# A minibinder against the urease accessory protein UreE

The target was the urease accessory protein UreE from Viridibacillus.

Target sequence: MIIEEIVTNLEQMNPNDIKKRHMEKVYLESAHLMKRIQRVKTDHGNELGIRLKAPRDLVAGDVLYMDENNMIVIDVLSDDLLVISPRDIKEMGTIAHQLGNRHLPAQFEENDMLVQYDYLVEELLQELGIPFKREERKVKQAFRHIGHSHD

Starting binder sequence: MPKFGEETVELLDQAISIAVFKLESQTFDDFLDYLFNYVVEKLGIKSPKIQKELFKFARKYLRRLWYNN

Predicted complex (target, then binder):
Amino acid sequence: MIIEEIVTNLEQMNPNDIKKRHMEKVYLESAHLMKRIQRVKTDHGNELGIRLKAPRDLVAGDVLYMDENNMIVIDVLSDDLLVISPRDIKEMGTIAHQLGNRHLPAQFEENDMLVQYDYLVEELLQELGIPFKREERKVKQAFRHIGHSHD
Amino acid sequence: MPKFGEETVELLDQAISIAVFKLESQTFDDFLDYLFNYVVEKLGIKSPKIQKELFKFARKYLRRLWYNN
Repeated sequence: MIIEEIVTNLEQMNPNDIKKRHMEKVYLESAHLMKRIQRVKTDHGNELGIRLKAPRDLVAGDVLYMDENNMIVIDVLSDDLLVISPRDIKEMGTIAHQLGNRHLPAQFEENDMLVQYDYLVEELLQELGIPFKREERKVKQAFRHIGHSHD
Repeated sequence: MPKFGEETVELLDQAISIAVFKLESQTFDDFLDYLFNYVVEKLGIKSPKIQKELFKFARKYLRRLWYNN
């Protein structure tokens, strides 16, 4: 079976519509969310081909297949993250500017900056005295480099 | 310089759908080689000059799809 388009995302579905269906999961590393062409396997051992026609990344909760009784959904494996919690806009500006200069991809949630674990980044945060923690977490979307539209 | 049109793109798409299941390695280079050879065989392309241009075209086409480019 070849998946050429994403049906919907779990966040866009009514909870009753989700729970009435048997859910098969495809577990992906976050870096593989950027792959429009890949062979994947579900947690039930079923093999699928992904070949997206539209120019988009996969996102956690994306529904690859759905019928009345069944659905196949993307789930993302955990990343080893630095969760950076700057205390004010000056600290956020400081760390975002420095990590941006290093071309490190980042994601932002409310008051936190997320980057993948790097011991040099950890040392920088310690030197700057900016609050952070190291945490395993499932991200919703891939980490992409700023201005990175071609490899 | 040969131009590659709709038929070539259709063959490339067919080749991608086959390669995704057939290839043991899922690398860009292995897909590109499969796509190239598939189209060469289907179109009966014998000219080395035309084959070189097909390879460039297939590479560009696959790269646009590979990382959402």

All structures and all effects of sequence changes described here were inferred by computation rather than measured.

## Helix 3, helix 1 and the neighbouring loops

Carrying R63Q in round 1, the binder was predicted to be unchanged in binding relative to the parent sequence, at this point the starting design. Neither side chain at this helix 3 position held a steady contact with the target, so the positive charge appeared dispensable. Elsewhere, binder N68 stopped packing on target R36, and binder N69 on target H150, at no evident cost. The parent sequence was retained.

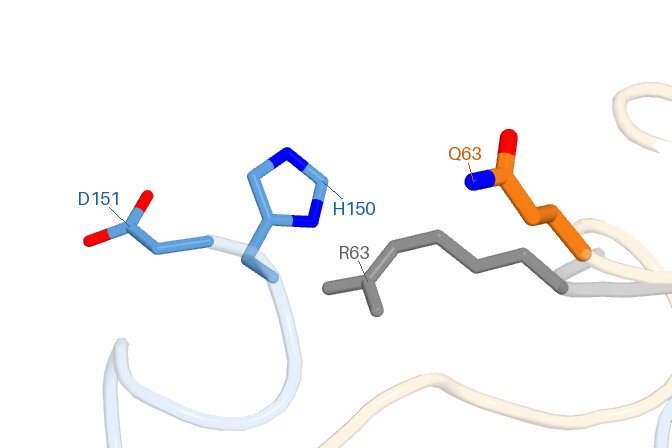
R63Q with target H150 and D151; in the close-ups, the old side chain is gray, the new one orange and the target's residues blue. Each close-up shows one of several predicted models, with close polar atoms joined by dashes; the discussion ignores those that don't recur across predictions.

In round 2, V20I rendered the binder more potent in predicted binding than the parent sequence. The valine, in helix 1, had packed against target R39 and G49 and formed a backbone hydrogen bond to R39. Isoleucine preserved that bond and the packing on R39, and lay against target I37 and R51 in place of G49. Its extra carbon probably improved the nonpolar fit against these strands of the target. The V20I variant became the parent sequence.

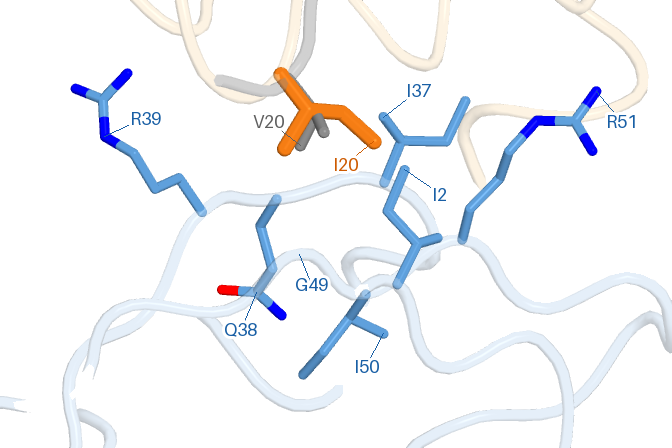
V20I with target I2, I37, Q38, R39, G49, I50 and R51.

Consider N68Q, in round 3. Relative to the parent sequence, the computed affinity was neither raised nor lowered. In the loop after helix 3, the asparagine had rested on target P55 and R56, whereas the longer glutamine only grazed target M34. Giving up that packing without penalty suggested that it contributed little. The replacement was not kept.

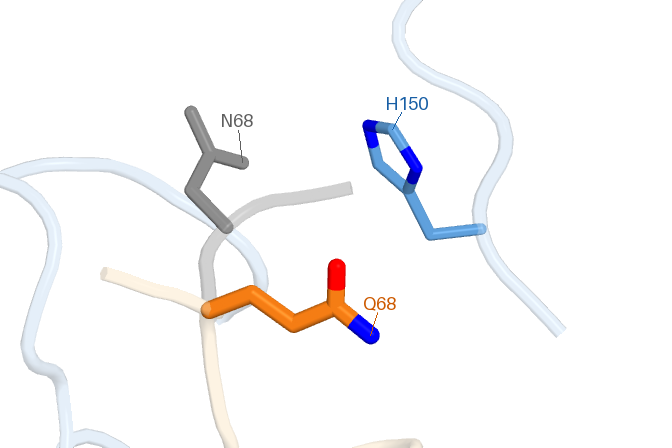
N68Q with target H150, the old binder laid onto the new pose.

With Q26H in round 4, the binder's modelled binding matched that of the parent sequence. The glutamine, in the loop after helix 1, had packed on target R39 and hydrogen-bonded to its backbone. Histidine also formed a hydrogen bond with R39, and packed on both it and target Q38. One polar side chain seemed able to stand in for another, and the parent sequence stayed as it was.

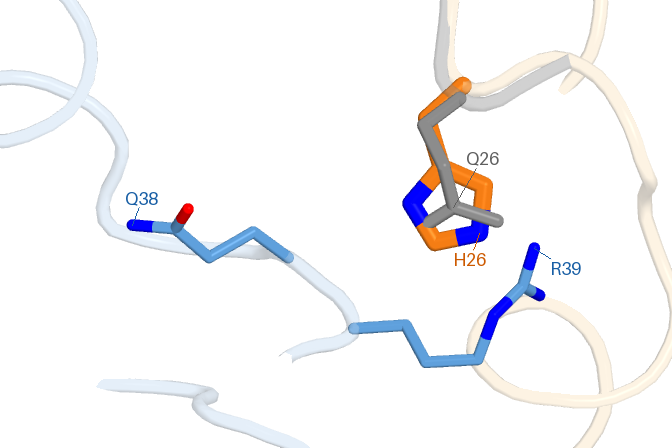
Q26H with target Q38 and R39.

## Helices and loops near target I37 and R39

In round 5, I16E left the binder far less potent than the parent sequence in the prediction. The helix 1 isoleucine had packed against target I37, a pairing of two hydrocarbon side chains. With glutamate, the binder could not be placed reliably on the target. A likely reason was the cost of stripping water from a carboxylate to set it against a nonpolar surface. The replacement was discarded.

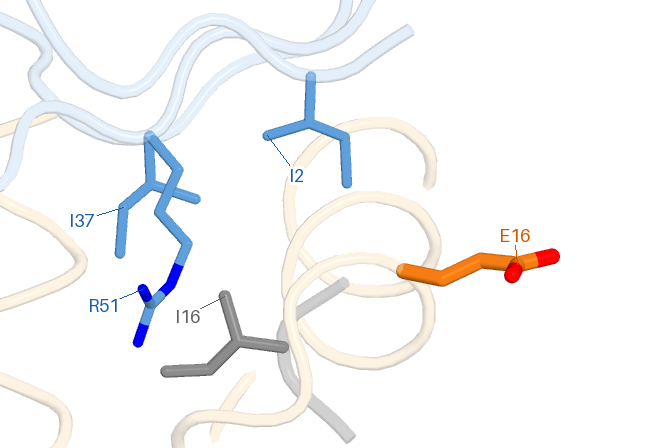
I16E laid onto the earlier design's pose, with target I2, I37 and R51.

Round 6 brought K22A, also in helix 1. Against the parent sequence, the expected affinity was sharply lowered. The lysine had only brushed target R39, yet the alanine variant yielded no dependable model of the complex. So slight a contact did not explain the loss, although the lysine may have helped to shape the end of its own helix. K22 was retained.

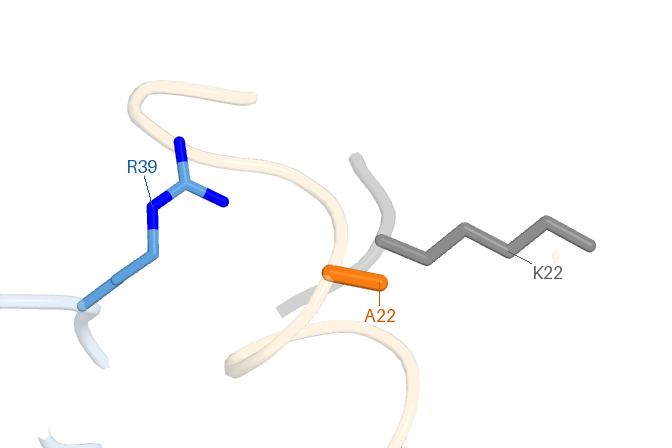
K22A laid onto the earlier design's pose, with target R39.

Bearing L62I in round 7, the binder was computed to bind about as well as the parent sequence. In helix 3, leucine and isoleucine alike made only glancing contact with target I37. The two are isomers, and moving the branch point apparently mattered little where volume and nonpolar character were conserved. The parent sequence did not change.

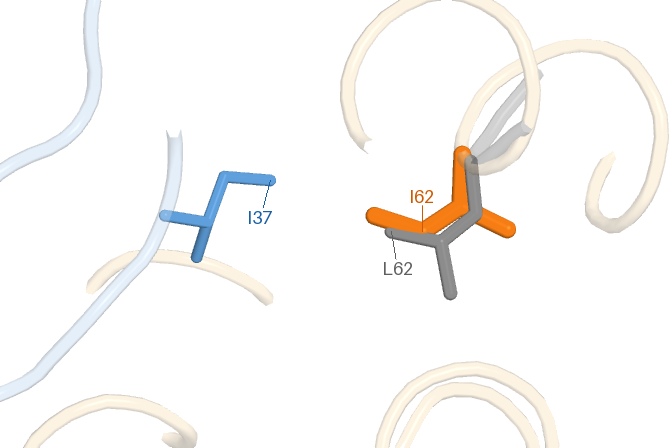
L62I with target I37.

E24L, in round 8, made the binder much less potent in modelled binding than the parent sequence. The glutamate sat in the loop after helix 1, at the fringe of target R39, and with leucine there the binding arrangement became uncertain. No salt bridge had been evident, but a negative charge near the arginine could have provided longer-range attraction, or a polar residue could have suited the loop itself. The leucine was dropped.

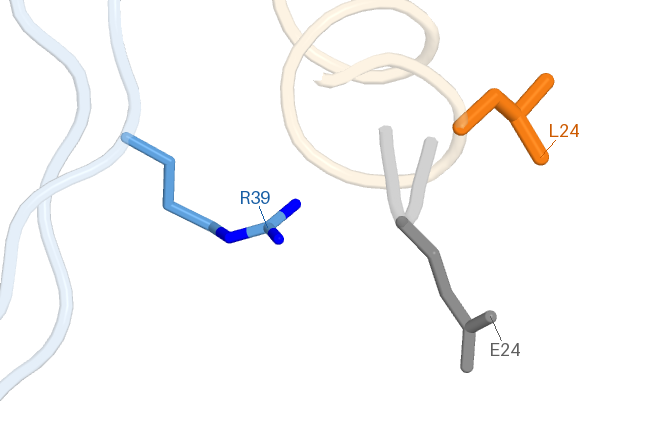
E24L laid onto the earlier design's pose, with target R39.

Take R64K, in round 9. The predicted affinity neither rose nor fell relative to the parent sequence. This helix 3 residue formed a backbone hydrogen bond to target R36 both before and after the replacement. Lysine preserved that bond and the positive charge, so the guanidinium group of arginine appeared unnecessary. The variant was not taken forward.

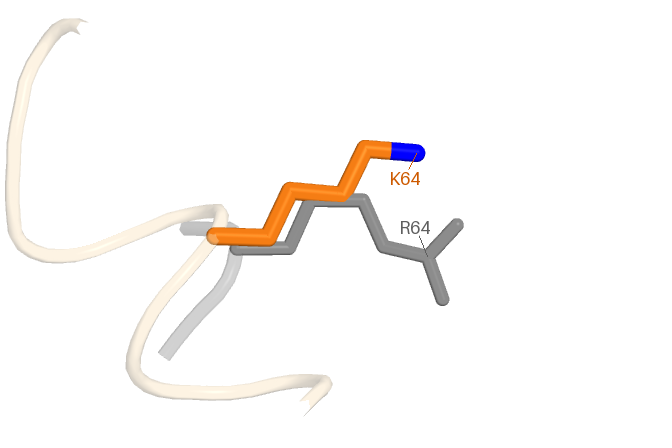
R64K, with no target residue close enough to be drawn.

Carrying E24D in round 10, the binder was unchanged in predicted binding relative to the parent sequence. Aspartate, like glutamate, made only marginal contact with target R39. Set beside the leucine result, this suggested that the acidic or polar character of position 24 mattered more than its reach. The parent sequence kept E24.

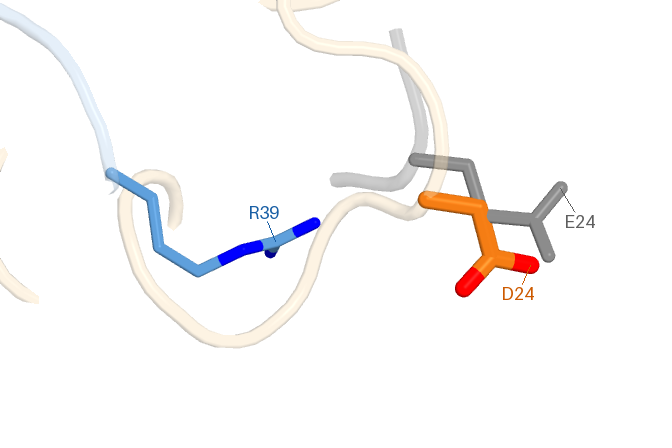
E24D with target R39.

## The binder's loops and the face of helix 1

In round 11, N68L left the binder as potent as the parent sequence, according to the prediction. Leucine maintained the asparagine's packing on target P55 and R56 and also reached target R144. Added nonpolar contact with these loop residues brought no evident benefit. Together with N68Q, this marked position 68 as tolerant, and the replacement was set aside.

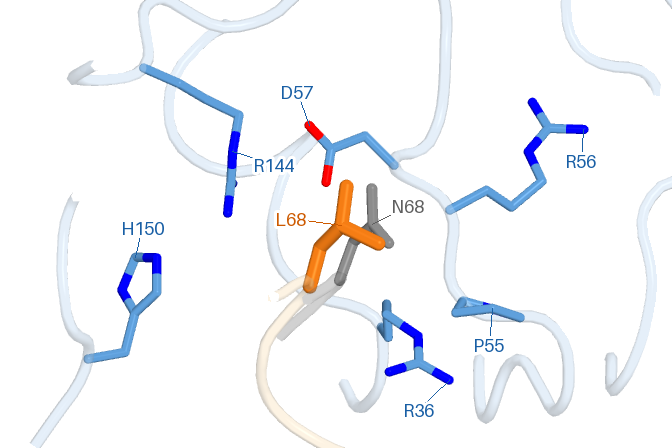
N68L with target R36, P55, R56, D57, R144 and H150.

Consider Q26W, in round 12. Relative to the parent sequence, the modelled affinity was greatly lowered. Tryptophan spread across target I37, Q38 and R39, and binder L65 gained packing on target R51, but the glutamine's hydrogen bond to the R39 backbone disappeared. Since the tolerated histidine had kept a hydrogen bond to R39, the loss of that polar link, the bulk of the indole ring, or both may have outweighed the wider contact. Q26 remained.

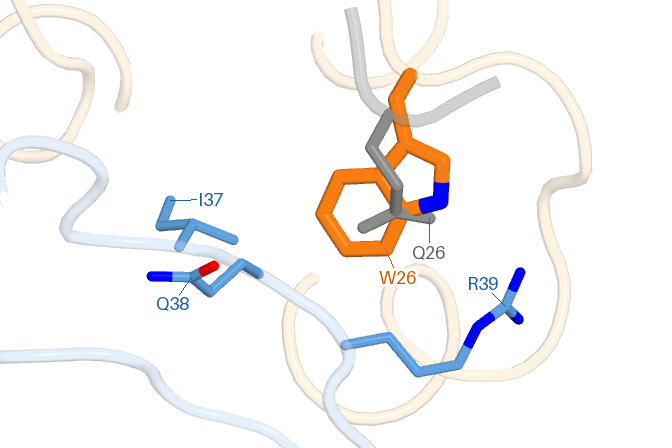
Q26W with target I37, Q38 and R39.

With I16V in round 13, the binder was expected to bind much as the parent sequence did. Valine still packed on target I37, and binder D13 gained a salt bridge with target K53, without a net advantage. Position 16 thus accepted a smaller hydrocarbon where it had not accepted glutamate, supporting a need for nonpolar character. The parent sequence was retained.

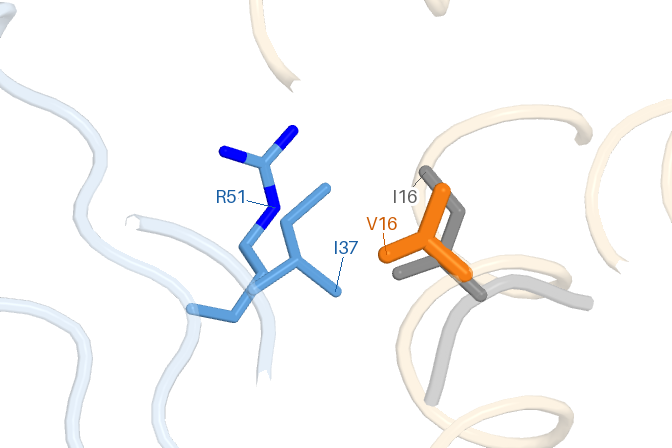
I16V with target I37 and R51.

F21Q, in round 14, rendered the binder more potent in computed binding than the parent sequence. The helix 1 phenylalanine had packed against target I2, R39, E47, L48 and G49. Glutamine packed only on I2, while preserving the backbone hydrogen bond to R39. Elsewhere, binder I20 lost its packing on R39, and the backbone of binder N68 gained a hydrogen bond to that of target M34. A flexible polar side chain may have let the binder settle better than a rigid ring did, though the contacts left the cause uncertain. F21Q joined V20I in the parent sequence.

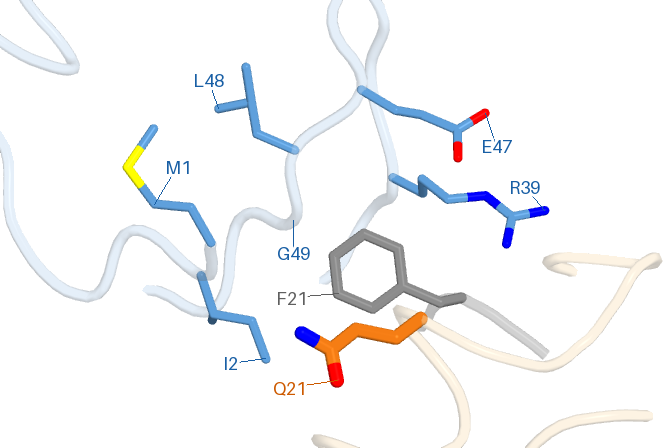
F21Q with target M1, I2, R39, E47, L48 and G49.

## Side chains facing target I2, I37 and R51

Round 15 introduced L62W. The predicted affinity fell far below that of the parent sequence. The helix 3 leucine had scarcely met target I37, and the tryptophan variant had no well-defined position on the target. Because isoleucine had been accepted here, size was the likelier problem: the large ring may have crowded the interface or the binder's own helices. The replacement was rejected.

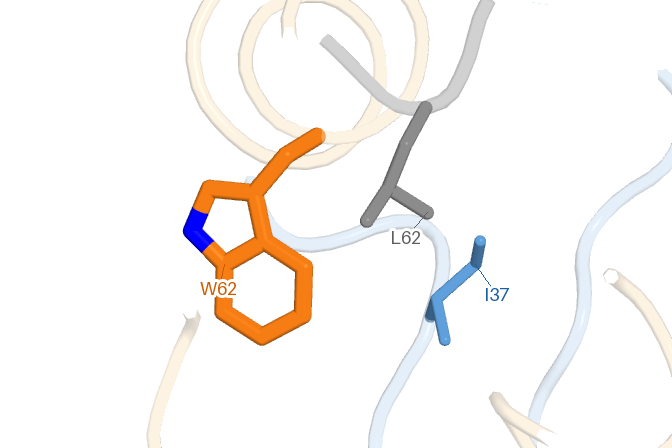
L62W laid onto the earlier design's pose, with target I37.

Carrying S17I in round 16, the binder was improved in predicted binding relative to the parent sequence. The small, polar serine in helix 1 had lain just within reach of target I2. Isoleucine packed against both I2 and target R51, and binder I20, a helical turn away, also came to rest on I2. The replacement probably filled a gap and extended the nonpolar face formed by binder I16 and I20. It was incorporated into the parent sequence.

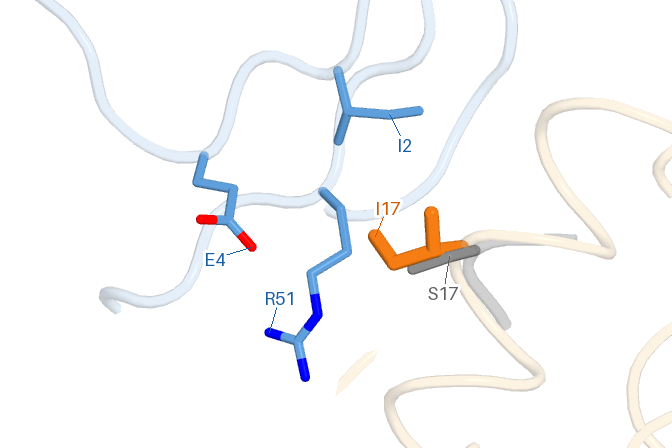
S17I with target I2, E4 and R51.

In round 17, I20Y left the binder far less potent in modelled binding than the parent sequence. The isoleucine had been nestled among target I2, I37, G49 and R51, with a backbone hydrogen bond to target R39. Tyrosine gave no trustworthy arrangement of the complex. A site that accommodated valine and favored isoleucine probably lacked room for an aromatic ring and its hydroxyl. I20 was retained.

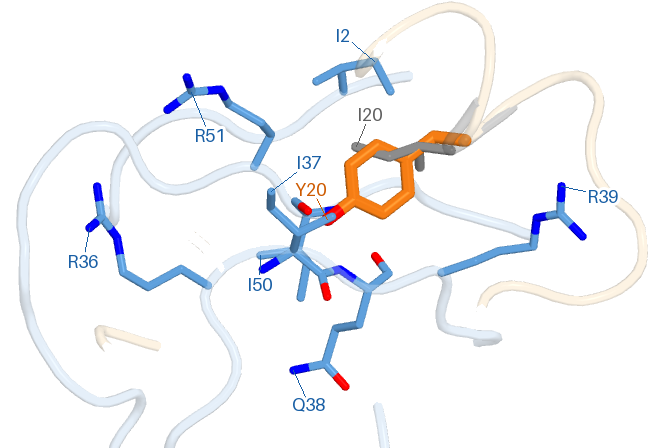
I20Y laid onto the earlier design's pose, with target I2, R36, I37, Q38, R39, I50 and R51.

## The interface as a whole

The best design combined V20I, F21Q and S17I, all in helix 1. It was predicted to bind far better than the starting design, and its interface was modelled with confidence.

Final binder sequence: MPKFGEETVELLDQAIIIAIQKLESQTFDDFLDYLFNYVVEKLGIKSPKIQKELFKFARKYLRRLWYNN

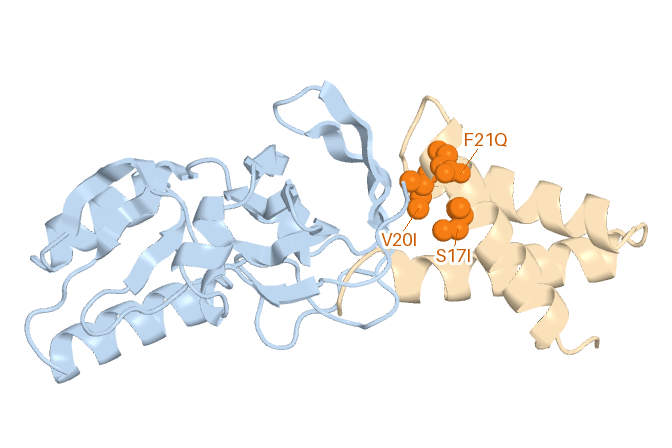
The whole final complex, with the target pale blue, the binder pale orange and the side chains that differ from the start as orange spheres.

The predictions favored a compact aliphatic face on helix 1, set against target I2, I37, G49 and R51. This meant isoleucine at binder positions 17 and 20, and isoleucine or valine at 16. At position 21, glutamine was preferred to phenylalanine despite its smaller footprint. Binder F31 and W66 also packed on target I37, and binder D13 formed a salt bridge with target R51, although none of these was varied.

Polar interactions bordered that face. Binder I20, Q21 and L23 made backbone hydrogen bonds to target R39, as binder R64 and W66 did to target R36. Near R39, the predictions favored lysine over alanine at binder position 22, an acidic residue at 24, and glutamine or histidine at 26. Position 62 suited leucine or isoleucine, while 63, 64 and 68 tolerated the replacements tried.

The choices to avoid, by these predictions, were a negative charge at binder position 16, alanine at 22, leucine at 24, and large aromatic side chains at 20, 26 or 62. On this surface of UreE, predicted binding benefited from closely fitted nonpolar side chains of moderate size, with polar residues preserved around them.